# Fitting an antibody to a DUF2442 protein

The target is a DUF2442 domain-containing protein from Pseudomonadota. Its site combines a helical patch bearing an exposed methionine with neighbouring strands and loops.

Target sequence: MHTHANAEEDRTPEIIPPITPSAPWRVREVEPRPQFRLWVRFNDGTEGDVDMAGLVRSSGAGVFAALRDEMLFRQVRLECGAVTWPGDLDLAPDAMYEAIKVHGEWVVE

The binder is an antibody Fv with heavy (HC) and light (LC) chains.

Starting sequences: VH: QVQLVQSGAEVKKPGESLKISCKGSGYTSTYDSIGWVRQKPGKGLEWVGIIFLDDGVTRYSPSFQGLVTFSADKSSSTAYLQWSSLQASDTAIYYCARGVIGSPVSGMEVWGQGTTVTVSS VL: QSVLTQPPSASGTPGQRVTISCSGGSSTIEKGYVNWYQQLPATAPKLLIYNNDRRPSGVSDRFSGSKSGTSASLAISGLQSVDEADYFCAALDTSTAVILFGGGTKLTVL

Numbering is sequential along each chain, and residues without HC or LC belong to the target. All structures and binding effects here are computed by a model, not measured. Each trial edits the template, the best design so far.

## The rim and the HC CDR3 loop

Trial 1. HC Tyr31 rests on Arg33 and Pro34, HC Asp55 lies near the like-charged Glu70, and LC Tyr33 contacts Gln75, Arg77 and Pro86. What follows from HC Tyr31 to His, HC Asp55 to Arg and LC Tyr33 to Ala?

Prediction: Binding is far less likely, with no reliable pose. Losing the LC tyrosine's ring and its hydrogen bond to Arg77 may outweigh any relief of charge repulsion.

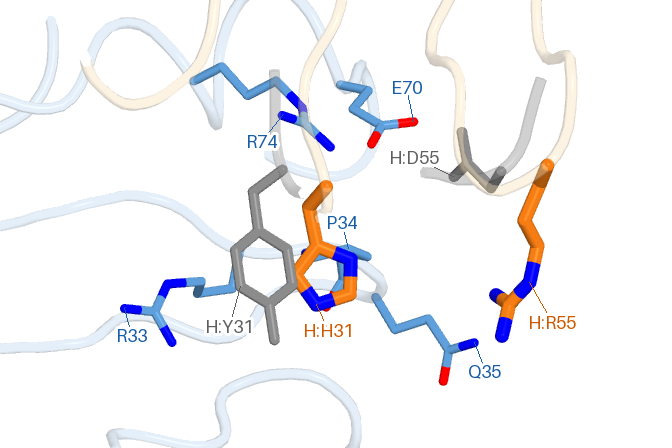
HC Tyr31 to His and HC Asp55 to Arg near Arg33, Pro34 and Glu70, with old side chains gray, new ones orange and target residues blue. Here and below, any dashes link polar atoms that lie close in one sampled model; the description keeps to bonds found in a majority of the models.

Trial 2. HC Gly102 grazes Val30, Pro32 and Val76, HC Ser106 hydrogen-bonds to Gln75, and LC Ile99 touches Met71. How do HC Gly102 to Met, HC Ser106 to His and LC Ile99 to Val fare?

Prediction: They are predicted to weaken binding greatly. The antibody cannot be placed confidently, perhaps because larger side chains crowd the target's strands.

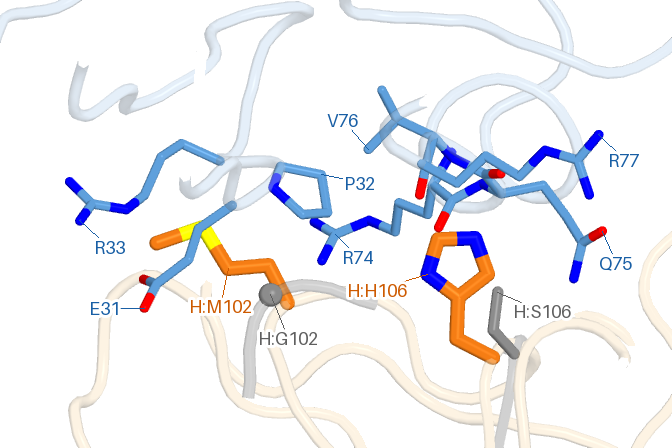
HC Gly102 to Met and HC Ser106 to His near Pro32, Gln75 and Val76.

Trial 3. HC Val105 sits against Met71, Arg74 and Gln75. What if HC Val105 to Tyr joins HC Gly102 to Trp, by the strands, and LC Tyr33 to Thr, by Arg77?

Prediction: The variant is far less likely to bind, by the model, and has no dependable pose. The new rings may not fit.

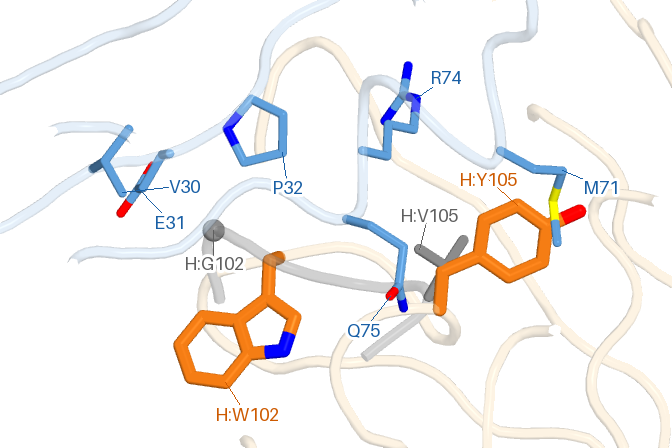
HC Gly102 to Trp and HC Val105 to Tyr near Pro32 and Met71.

Trial 4. HC Pro104 lies against Pro32, and LC Asn52 brushes Arg77. What about HC Pro104 to Leu and LC Asn52 to Tyr, with HC Gly102 to Asn?

Prediction: Modelled binding weakens sharply, leaving the pose uncertain. Every replacement of HC Gly102 has fared badly, suggesting little room there, though none was made alone.

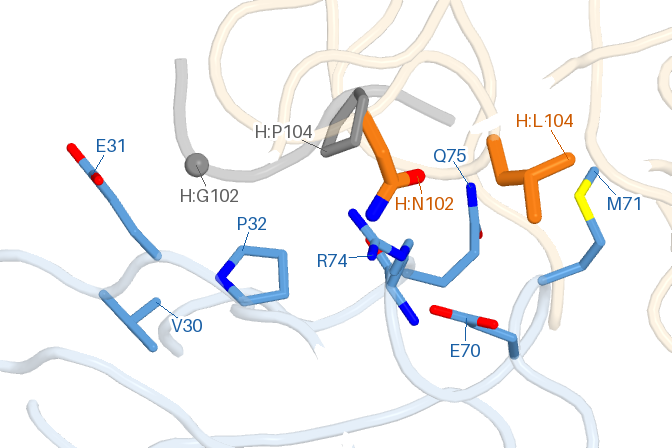
HC Gly102 to Asn and HC Pro104 to Leu near Val30 and Pro32.

Trial 5. HC Ser103 skims Arg74 and Val76. What comes of HC Ser103 to Phe with HC Pro104 to Gly, beside Pro32?

Prediction: Expected binding is about unchanged, and the template stays. Both new residues only graze the target, and LC Thr94 leaves Pro86. The proline's contact appears dispensable.

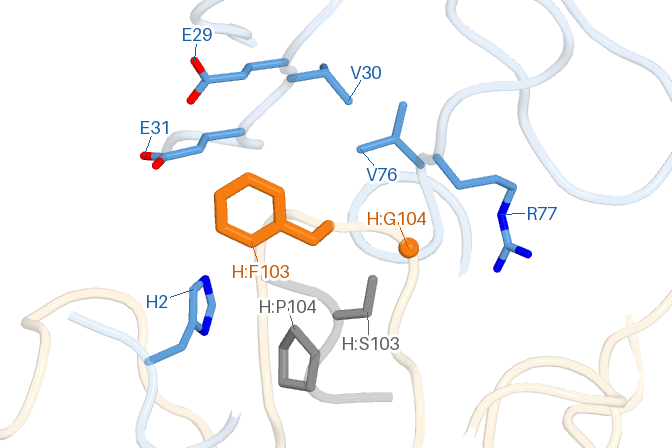
HC Ser103 to Phe and HC Pro104 to Gly near Val76 and Arg77.

## HC CDR2 and the helical patch

Trial 6. HC Phe52 covers Met71 and Arg74, HC Asp54 touches Pro34 and salt-bridges Arg74, and LC Asn51 grazes Arg77. What do HC Phe52 to Val, HC Asp54 to Glu and LC Asn51 to Tyr do?

Prediction: Much weaker binding is predicted, without a trustworthy pose. Valine may be too small to cover the methionine as the ring did.

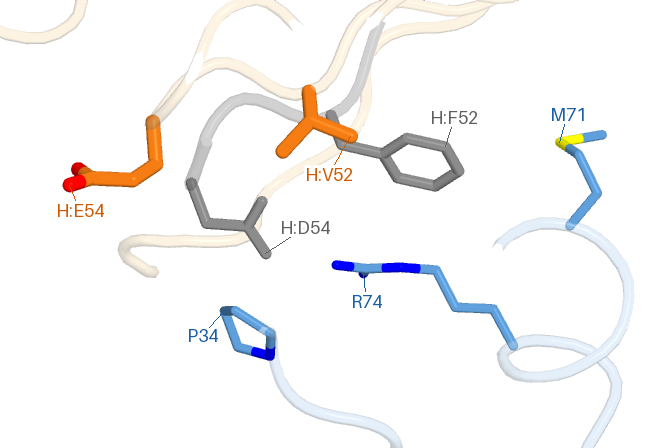
HC Phe52 to Val and HC Asp54 to Glu near Pro34, Met71 and Arg74.

Trial 7. HC Ile101 leans on Glu31. What if HC Ile101 to Met accompanies HC Asp54 to Pro and HC Asp55 to Ala, removing the acids near Arg74 and Glu70?

Prediction: Binding is less likely, by the model. No clear pose explains why, though proline might distort CDR2.

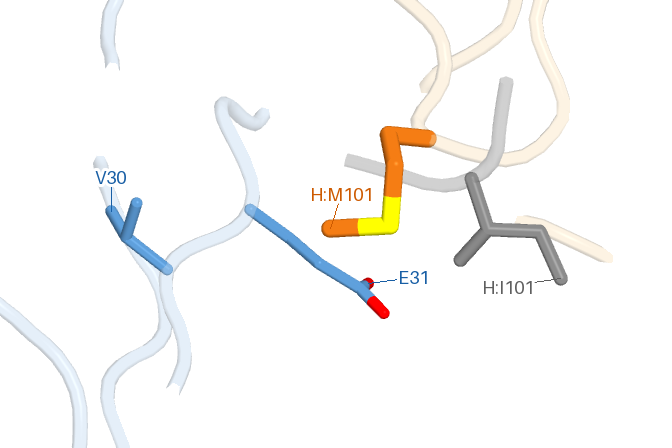
HC Ile101 to Met near Val30 and Glu31.

Trial 8. HC Val57 only just reaches Glu70. What does HC Val57 to Leu do?

Prediction: It is predicted to strengthen binding and enters the template. Leucine meets Glu70, Met71 and Arg74, its longer nonpolar reach probably burying more of the helical patch. The pose shifts: HC Trp47 and LC Ile99 leave Met71, and HC Val105 leaves Arg74.

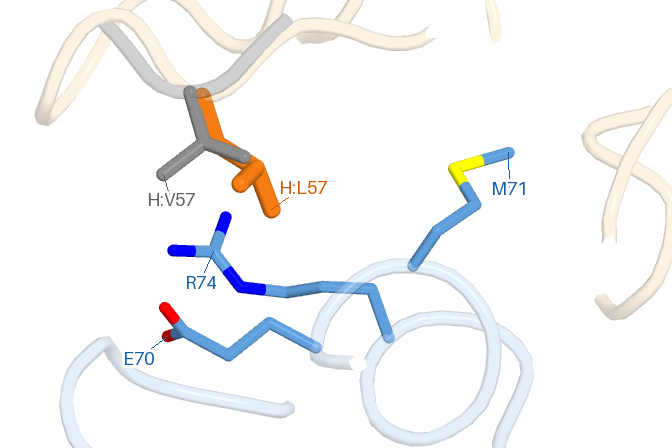
HC Val57 to Leu near Glu70, Met71 and Arg74.

## The LC loops and neighbouring HC CDR3

Trial 9. LC Lys31 shares a backbone hydrogen bond with Gly87, while LC Asp53 has no lasting contact. What follows from LC Lys31 to Gln and LC Asp53 to Gln?

Prediction: Modelled binding holds level, so the template stays. The bond persists, presumably because it needs no particular side chain, and LC Gln53 finds no partner.

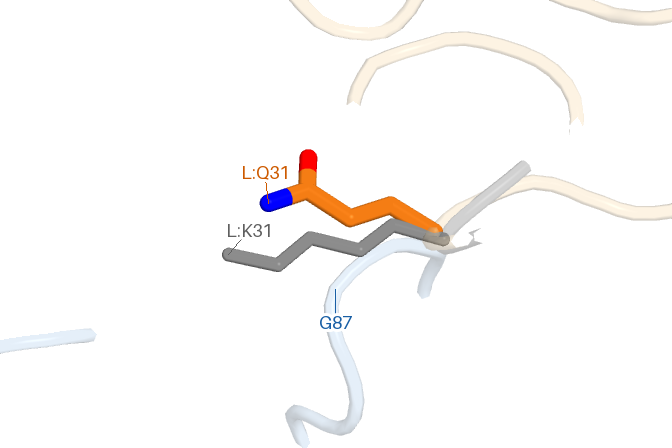
LC Lys31 to Gln beside Gly87.

Trial 10. LC Thr94 rests on Pro86, and LC Ala97 on Met71 and Leu72. How do LC Thr94 to Ile and LC Ala97 to Val fare?

Prediction: The variant is more likely to bind, by the model, and becomes the template. Both positions keep their partners, while HC Tyr31 gains Glu31 and LC Tyr33 hydrogen-bonds to Glu79. Larger aliphatic groups probably fill this nonpolar patch better, though neither edit is isolated.

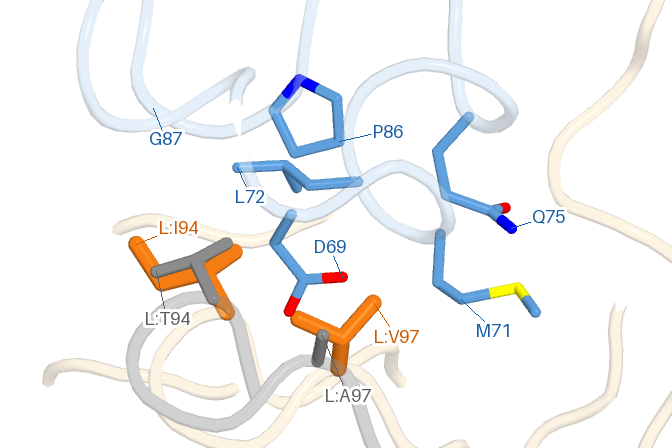
LC Thr94 to Ile and LC Ala97 to Val near Met71, Leu72 and Pro86.

Trial 11. HC Pro104 now lacks a steady contact, HC Ser106 hydrogen-bonds to Arg77, and LC Leu92 touches Gln75 and Pro86. What about HC Pro104 to Ile, HC Ser106 to Asp and LC Leu92 to Gln?

Prediction: Predicted binding weakens greatly, although HC Asp106 salt-bridges Arg77. HC Ile104 stays unengaged, LC Gln92 loses Pro86, and HC Asp55 leaves Pro34. The charge pair may not repay the lost packing and the burial of polar groups.

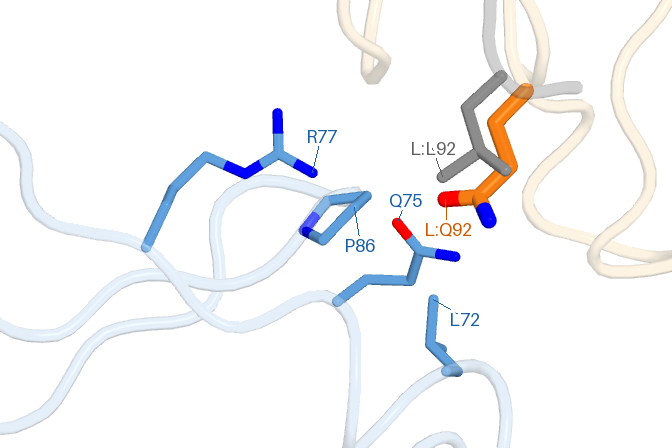
LC Leu92 to Gln near Gln75 and Pro86.

Trial 12. What happens with HC Gly56 to Ser, HC Gly99 to Ile and HC Ile101 to Pro, all at positions currently without stable target contact?

Prediction: Together they are predicted to strengthen binding, and all enter the template. Only HC Pro101 touches the target, at Pro32. HC Gly102 gains a backbone hydrogen bond with Val76 and HC Ser29 bonds to Glu31, while LC Asn51 loses its bond to Arg77. A stiffer CDR3 may align better with the strand.

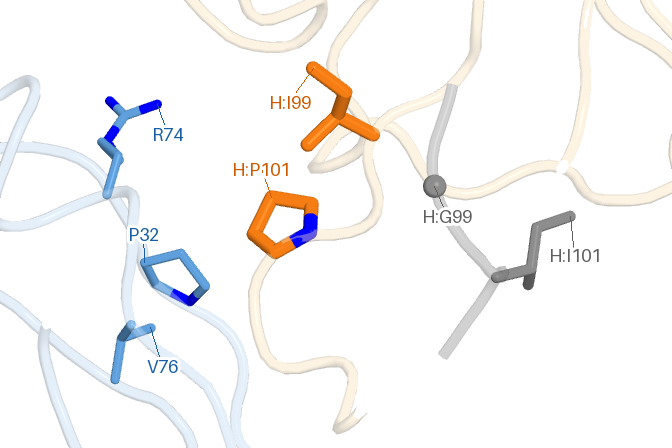
HC Ile101 to Pro and HC Gly99 to Ile near Pro32 and Val76.

## Around Arg74, Met71 and Pro32

Trial 13. HC Asp54 salt-bridges Arg74, whereas LC Thr28 has no regular partner. What do HC Asp54 to Tyr and LC Thr28 to Asn do?

Prediction: Binding is about as likely as before, and the template stays. HC Tyr54 trades the bridge for contact with Pro34, LC Asn28 remains unengaged, and HC Tyr31 leaves Glu31.

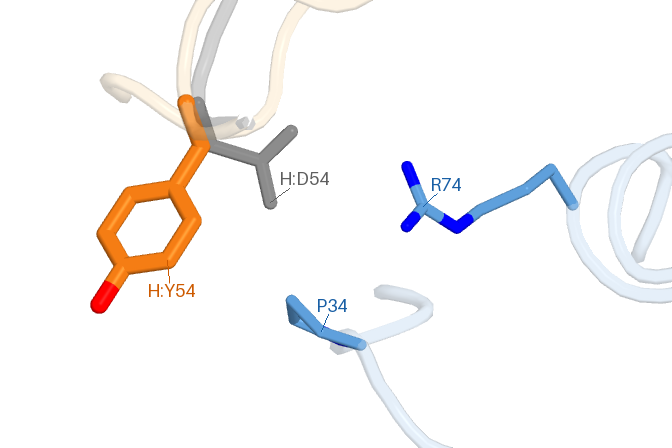
HC Asp54 to Tyr near Pro34 and Arg74.

Trial 14. What does HC Asp54 to Tyr, at that same salt bridge, do alone?

Prediction: Little change is predicted, and the template stands. Tyrosine again meets Pro34, while HC Ser29 and HC Tyr31 lose Glu31. Stacking against proline may roughly offset the lost interactions.

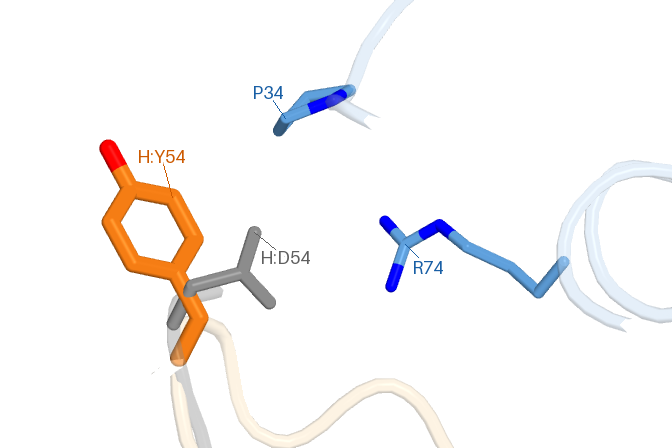
HC Asp54 to Tyr beside Pro34 and Arg74.

Trial 15. HC Phe52 and HC Leu57 both contact Met71 and Arg74, and LC Val97 touches Met71 and Leu72. What follows from HC Phe52 to Tyr, HC Leu57 to Ile and LC Val97 to Pro?

Prediction: By the model, binding is far less likely. All three positions lose Met71, as does HC Ile50. Tyrosine keeps Arg74, isoleucine grazes Glu70, and proline meets Asp69. Enclosing the methionine seems to depend on precise shape.

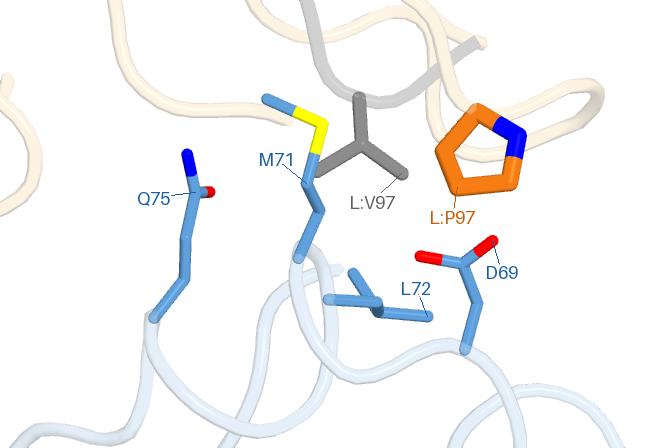
LC Val97 to Pro near Asp69, Met71 and Leu72.

Trial 16. HC Arg59 salt-bridges Asp69 and touches Met71, HC Pro101 meets Pro32, and LC Leu92 contacts Gln75 and Pro86. How do HC Arg59 to Thr, HC Pro101 to Ile and LC Leu92 to Tyr fare?

Prediction: Expected binding weakens severely, with no credible pose. A lost charge pair, a looser loop or crowding could each contribute.

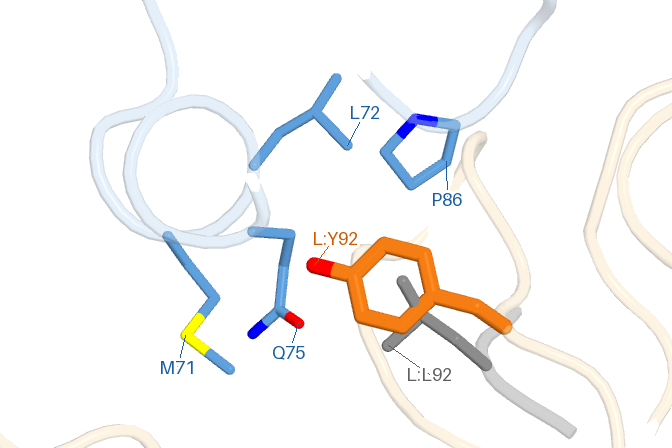
LC Leu92 to Tyr near Gln75 and Pro86.

Trial 17. What about HC Phe52 to Ile, over Met71 and Arg74, with HC Pro101 to Glu, against Pro32?

Prediction: The pair is predicted to weaken binding greatly. Isoleucine keeps both partners, but glutamate loses Pro32, HC Leu57 leaves Arg74, and HC Ser29 loses Glu31. A flexible acid may suit Pro32 poorly, though the missing aromatic ring could also matter.

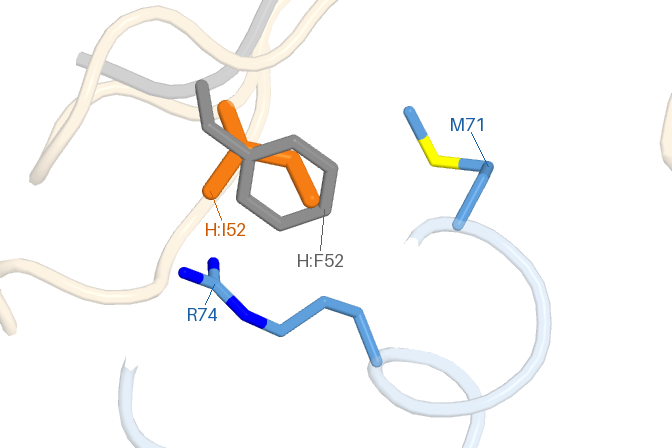
HC Phe52 to Ile near Met71 and Arg74.

Trial 18. HC Ser33 makes no consistent target contact. What does HC Ser33 to Ala do?

Prediction: Modelled binding is essentially unchanged, and the template stays. Alanine is equally unengaged, so the hydroxyl seems unimportant.

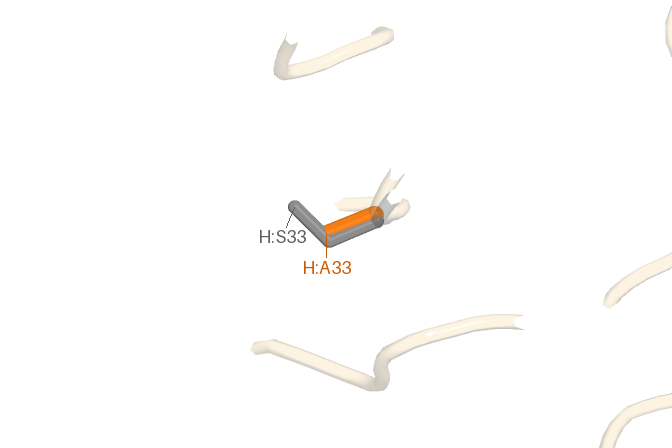
HC Ser33 to Ala, with no target residue near enough to draw.

## The whole interface

The best design comes from trial 12 and is predicted to be far more likely to bind than the start, with a confidently modelled interface. It carries HC Ser56, HC Leu57, HC Ile99, HC Pro101, LC Ile94 and LC Val97.

Final sequences: VH: QVQLVQSGAEVKKPGESLKISCKGSGYTSTYDSIGWVRQKPGKGLEWVGIIFLDDSLTRYSPSFQGLVTFSADKSSSTAYLQWSSLQASDTAIYYCARIVPGSPVSGMEVWGQGTTVTVSS VL: QSVLTQPPSASGTPGQRVTISCSGGSSTIEKGYVNWYQQLPATAPKLLIYNNDRRPSGVSDRFSGSKSGTSASLAISGLQSVDEADYFCAALDISTVVILFGGGTKLTVL

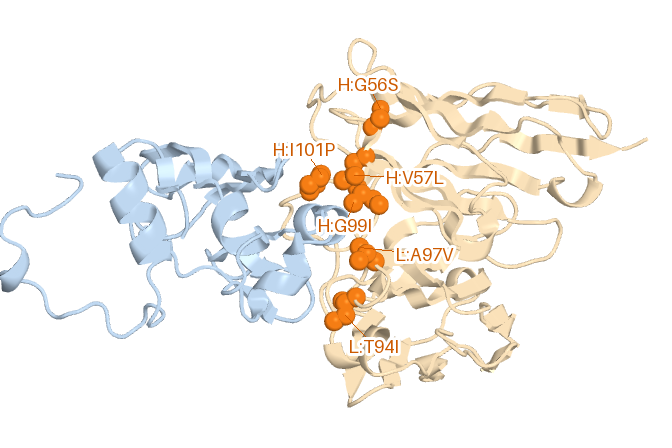
The final complex, with the target pale blue, the binder pale orange and changed side chains as orange spheres.

The predictions favor a snug, largely nonpolar enclosure for Met71, built from HC Ile50, HC Phe52, HC Leu57 and LC Val97. At its edge, HC Arg59 pairs with Asp69, and HC Asp54 and HC Asp55 with Arg74, although tyrosine can replace HC Asp54.

Along the strands, they favor HC Pro101 against Pro32, a compact HC Gly102 bonding through its backbone to Val76 and Leu78, and LC Tyr33 hydrogen-bonding to Arg77 and Glu79. Aliphatic LC Leu92 and LC Ile94 cover Pro86.

On the evidence of combined edits, the predictions disfavor uncovering Met71, adding a side chain at HC Gly102, shrinking LC Tyr33, or trading the nonpolar contacts at Pro32 and Pro86 for polar ones.